Student: The target is an addiction module toxin of the RelE/StbE family, from Alphaproteobacteria: MRLRYTRPAMIDLENVADYIGARSPQGARRVMQRIKTLIEQLQDQPSAGARTQDPPIRRLIALPYPYLIFYEITEAEIVIHAVRHGSRDPAAMPGQT

The starting binder is a nanobody, numbered sequentially along its chain: EVQLVESGGGVVQPGRSLRLSCAASGFSIELGAMHWVRQAPGKGLEWIGNIGLFGVTEYNPSLKSLVTISRDDSTNTLYLQMNSLRAEDTAIYYCARLKESDPSSGYWGKGTLVTVSS

Co-folded model of the target and the binder:
Amino acid sequence: MRLRYTRPAMIDLENVADYIGARSPQGARRVMQRIKTLIEQLQDQPSAGARTQDPPIRRLIALPYPYLIFYEITEAEIVIHAVRHGSRDPAAMPGQT
Amino acid sequence: EVQLVESGGGVVQPGRSLRLSCAASGFSIELGAMHWVRQAPGKGLEWIGNIGLFGVTEYNPSLKSLVTISRDDSTNTLYLQMNSLRAEDTAIYYCARLKESDPSSGYWGKGTLVTVSS
């Protein structure tokens, strides 16, 4: 399946990279590589993410990092909608676009 | 501290190919979007394309078949491959680090001149 990033998702990714990179460029590389790897794995396993309360949106957690990847499976594409910092506790943030 | 230095410009015959380089320092090119922009004599700026996070590329539709943008993360270097050059490709070529959220706050190189002359 083809990957597509929405403009909001690209801005989210840019913000994550900038935030971490201001403190640790090496840390930013590690986090961004983990997010990239998980997103690319969706091409082979589109249903790997958990369903959210806002269908058709699914969510992955970029463990060990506290970042949530929100995406959708269409007929032809996997669409990345958002990347957000997860909540402080196991209570997941609501699925939202 | 942030520097962008283009190289590889010069005089080239029509129909030839040319690869431009942009050496970046003070930041990692893999952690954001890098752009190529050109300015022909007496013309405004023309966006060529970008390569962003995760290697995602986007091109000006009018140039898409003629150019390829790539990068080498290990040398922190951006590239522009241009094929089938014509006189209208004569321009100063700039690389830029532009933010999607605020393009006006970006960093620009000094440019490299490409002259396509028969």

How does it sit?

Tutor: All structures and outcomes here are computed, with nothing measured in a lab. The nanobody lies against a mostly helical surface. In CDR1, S28 and E30 make polar contacts with target R29, while L31 rests on target A28, R29 and M32. In CDR2, L53, F54 and V56 together cover target Y5, L13, M32, I35 and K36. In CDR3, K99 and E100 form salt bridges with target D18 and R7 respectively, and S101 hydrogen-bonds to target E14.

Student: Is the L31N candidate an improvement over the starting design?

Tutor: No, it's predicted to be a large step backward. Leucine lies against target A28, R29 and M32, whereas the asparagine candidate cannot be placed reliably. A polar amide is probably a poor substitute on that nonpolar surface.

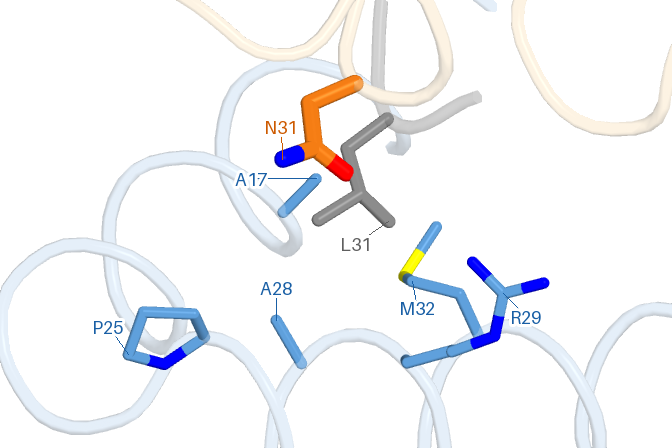
L31N beside target A28, R29 and M32, with the old side chain gray, the new one orange and target residues blue. Only one of the repeated predictions is pictured each time, with dashes for its possible hydrogen bonds; a bond that most other predictions lack is treated as absent in the text.

Student: Which way does L98E shift affinity?

Tutor: Sharply downward, in the prediction. Binder L98 only grazes target E14, yet with glutamate no dependable binding arrangement emerges. The new charge may repel E14, or the leucine may support the shape of CDR3.

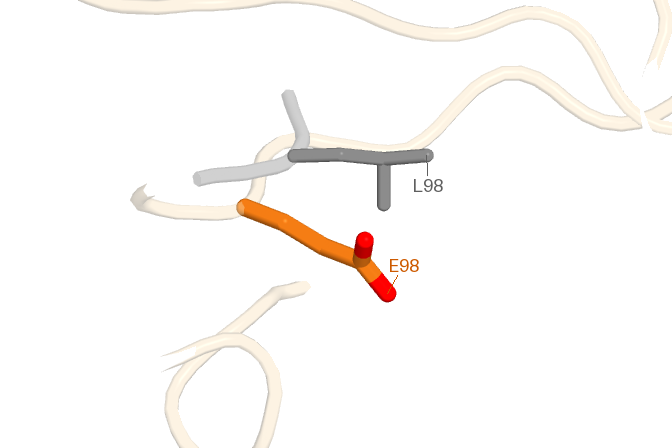
L98E, with no target residue close enough to be drawn.

Student: Is binding lost with L53W?

Tutor: Yes, predicted binding declines. Leucine nestles against target L13 and M32, and with tryptophan the pose becomes uncertain. The double ring is plausibly too bulky for this spot.

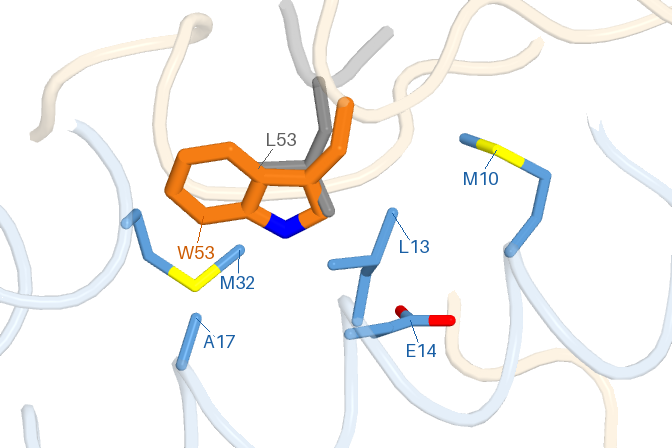
L53W with target M10, L13, E14, A17 and M32.

Student: True or false: E100L would boost affinity.

Tutor: True, computed affinity goes up greatly, and this candidate becomes the incumbent, the design to beat. Glutamate lies along target R7 and I11 and forms a salt bridge with R7. Leucine instead packs against target M10 and E14, keeps the backbone hydrogen bond to E14 and adds one to R7. Binder L53 also gains contact with target A17, and binder V56 with target M10. Covering the nonpolar methionine seems to be worth more than the salt bridge.

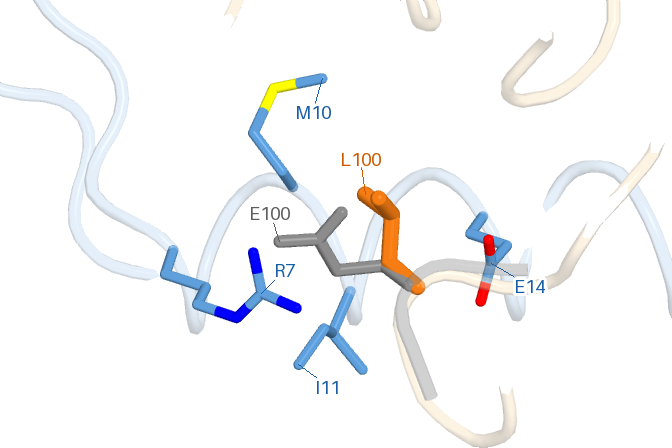
E100L with target R7, M10, I11 and E14.

Student: Would S105V count as an affinity-maturing mutation?

Tutor: Yes, it's expected to mature affinity, and it joins E100L in the incumbent. Neither serine nor valine makes lasting contact with the target from this CDR3 position, so the contacts don't explain the gain.

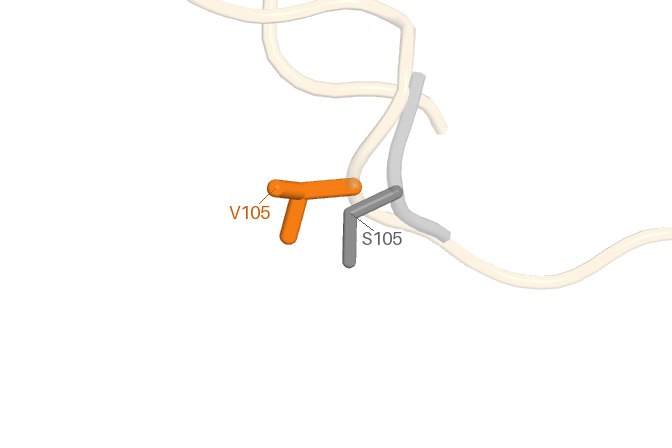
S105V, with no target residue near enough to show.

Student: Does A33E improve on the incumbent?

Tutor: No, it's modelled as a big step backward. Alanine in CDR1 just brushes target E14, while glutamate finds no stable partner. Binder L100 shifts its packing from target E14 to R7 and I11, binder L53 leaves target A17, and binder E58 loses a salt bridge with target R7. Repulsion from E14 may be unsettling the whole neighborhood.

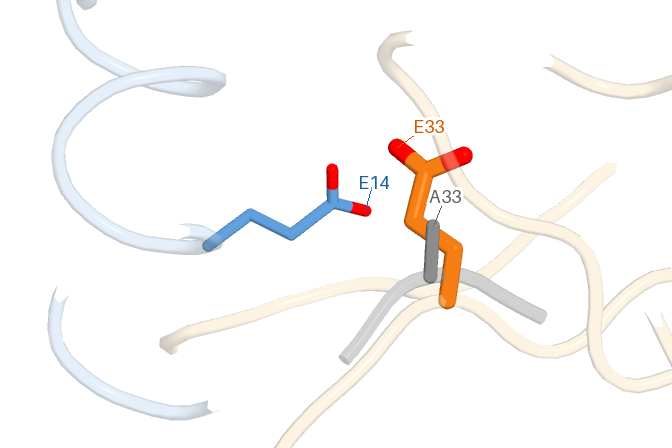
A33E with target E14.

Student: Predict the direction in which L100W moves affinity.

Tutor: Downward; predicted affinity drops steeply. Tryptophan keeps the backbone hydrogen bond to target E14 and leans on R7, but loses leucine's backbone bond to R7 and its packing against M10 and E14. Shape apparently matters here as well as nonpolar character.

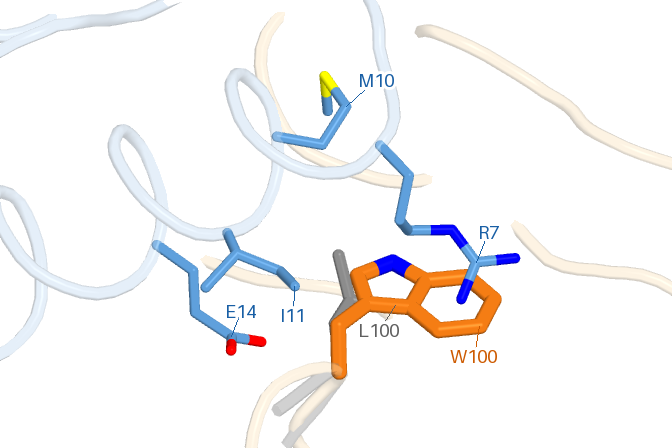
L100W with target R7, M10, I11 and E14.

Student: Does S101L cost any binding?

Tutor: Yes, binding is expected to decline. In the incumbent, serine lightly touches target I11 and E14, while leucine settles against I11. That added packing may not make up for removing a small polar group near E14.

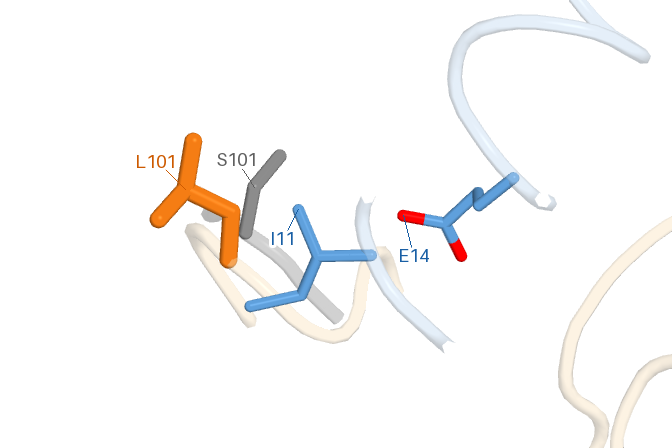
S101L with target I11 and E14.

Student: True or false: L53F would raise affinity.

Tutor: False; modelled affinity goes down. Phenylalanine meets target L13, E14, A17 and M32 just as leucine does, but binder L100 stops packing against target E14. The larger ring may disturb the fit next door.

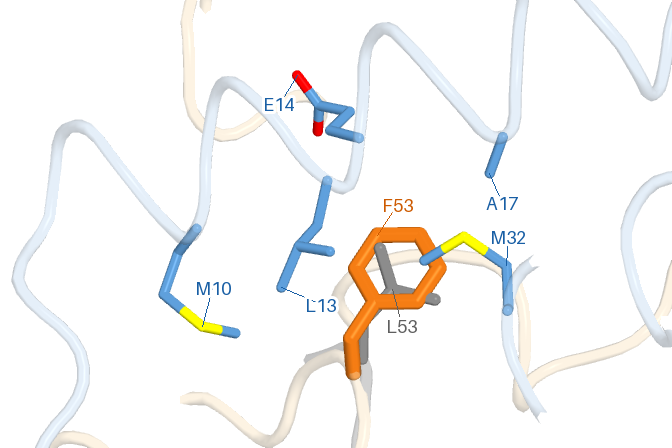
L53F with target M10, L13, E14, A17 and M32.

Student: Would G55D mature affinity?

Tutor: No, predicted affinity stays about flat, so the incumbent keeps glycine. Neither residue engages the target consistently from this CDR2 position. Binder E30 gains packing against target R29, with no evident benefit.

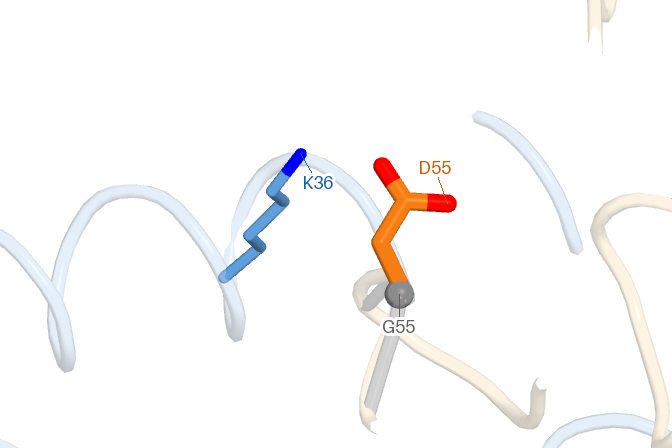
G55D with target K36.

Student: Is the E30W candidate better than the incumbent?

Tutor: No, it's computed to be on par, and isn't kept. The salt bridge with target R29 gives way to packing across R29, M32 and Q33, while binder L53 loses target A17. The gains and losses seem to cancel.

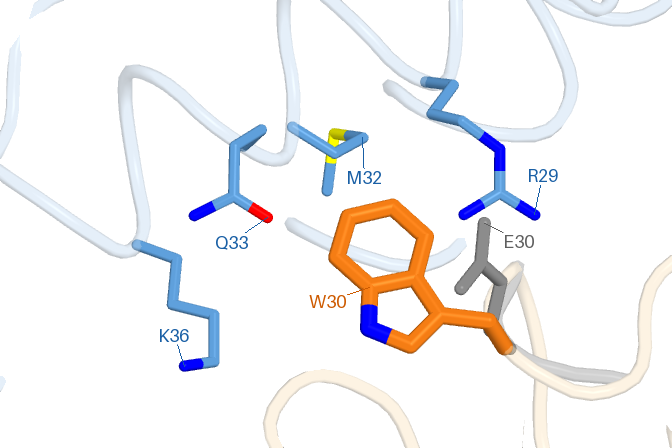
E30W with target R29, M32, Q33 and K36.

Student: In which direction does S28V take affinity?

Tutor: Neither; expected affinity is roughly unchanged, and serine stays. Valine replaces a hydrogen bond to target R29 with packing against it, and binder E30 loses its salt bridge there. Arginine has both a charged tip and a nonpolar stem, which may let it accept either kind of partner.

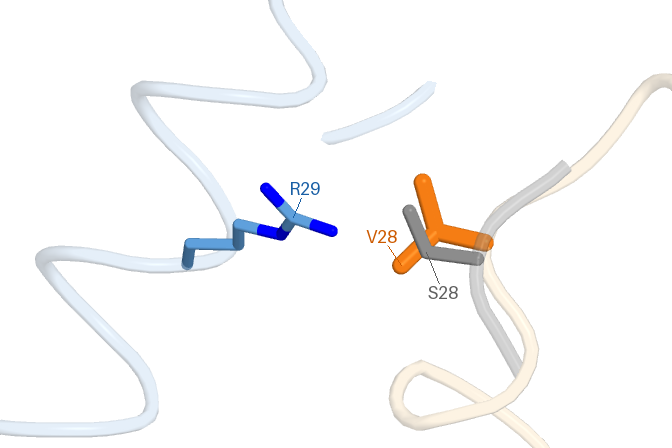
S28V with target R29.

Student: Is binding lost with S101T?

Tutor: Yes, it declines in the prediction. Serine's glancing contact with target I11 and E14 becomes packing against I11, as with leucine. Since threonine keeps a hydroxyl, extra bulk is a likelier explanation for both results than lost polarity.

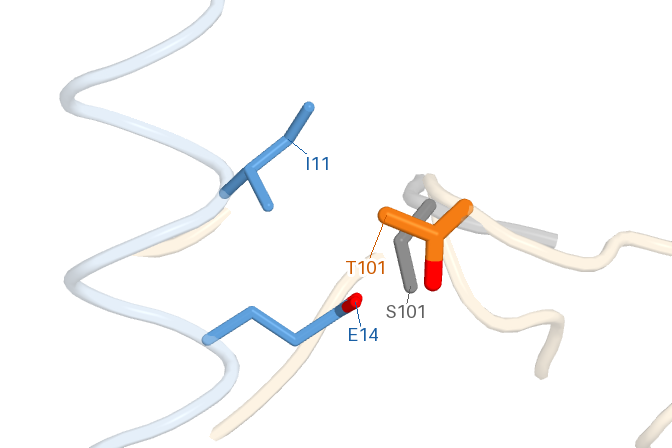
S101T with target I11 and E14.

Student: True or false: G52A would strengthen binding.

Tutor: True, predicted affinity goes up, and G52A enters the incumbent. Glycine and alanine both merely skim target M10, so the contacts offer no explanation. Alanine might steady CDR2 by restricting its backbone.

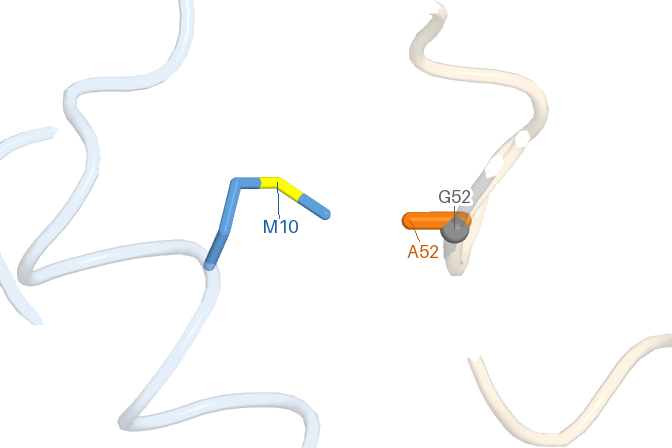
G52A with target M10.

Student: Would L53R be considered affinity-maturing?

Tutor: No, it's predicted to erode affinity severely. Arginine retains contact with target A17 and M32 but gives up L13 and E14, and binder L31 loses target A28. A long, charged side chain probably suits this largely nonpolar patch poorly. Together with the aromatic candidates, it suggests a site fitted to something like leucine.

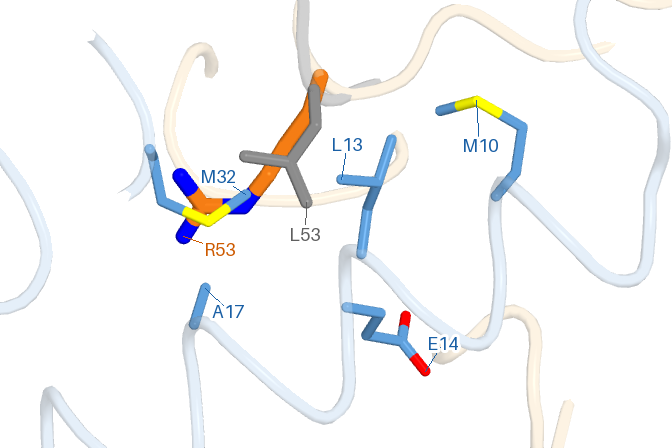
L53R with target M10, L13, E14, A17 and M32.

Student: Is E58D an improvement over the incumbent?

Tutor: No, it's modelled as about equal, so glutamate stays. In this incumbent, binder E58 hardly reaches target R7, and the shorter aspartate holds no persistent contact. There is apparently little to lose.

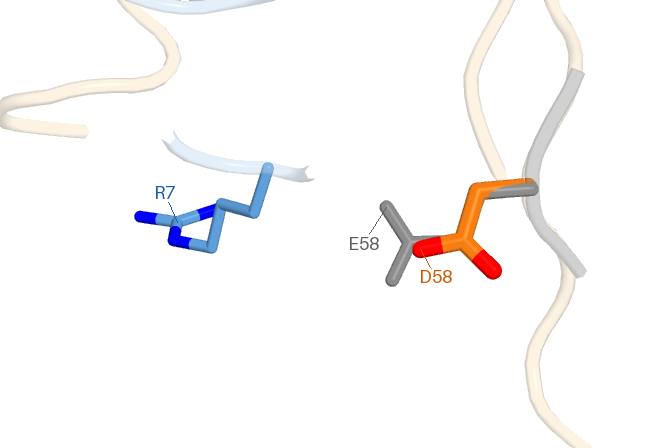
E58D with target R7.

Student: Which design comes out best overall?

Tutor: The G52A/E100L/S105V candidate, which has a confidently modelled interface and is predicted to bind far better than the start: EVQLVESGGGVVQPGRSLRLSCAASGFSIELGAMHWVRQAPGKGLEWIGNIALFGVTEYNPSLKSLVTISRDDSTNTLYLQMNSLRAEDTAIYYCARLKLSDPSVGYWGKGTLVTVSS

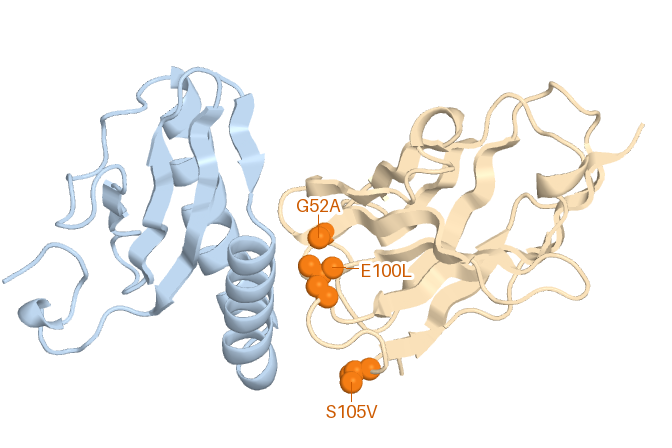
The whole final complex, with the target pale blue, the binder pale orange and the G52A/E100L/S105V side chains as orange spheres.

Student: So what does this target want from a binder?

Tutor: The predictions favor a closely fitted nonpolar center. Binder L53 covers target L13, E14, A17 and M32, binder L100 covers target M10 and E14, and binder L31 rests on target A28. Leucine beats every alternative tried at those positions. Binder F54 and V56 extend the packing to target Y5, and binder K99 pairs with target D18, though no candidate tests those three.

They also favor a small serine at binder 101, which hydrogen-bonds to target E14 in the final design, and alanine at 52 and valine at 105, despite little or no contact. Binder positions 28, 30, 55 and 58 each tolerate the one mutation tried.

What the predictions disfavor in the binder is acid at 33 or 98 near target E14, asparagine at 31, arginine or aromatic rings at 53, tryptophan or glutamate at 100, and added bulk at 101.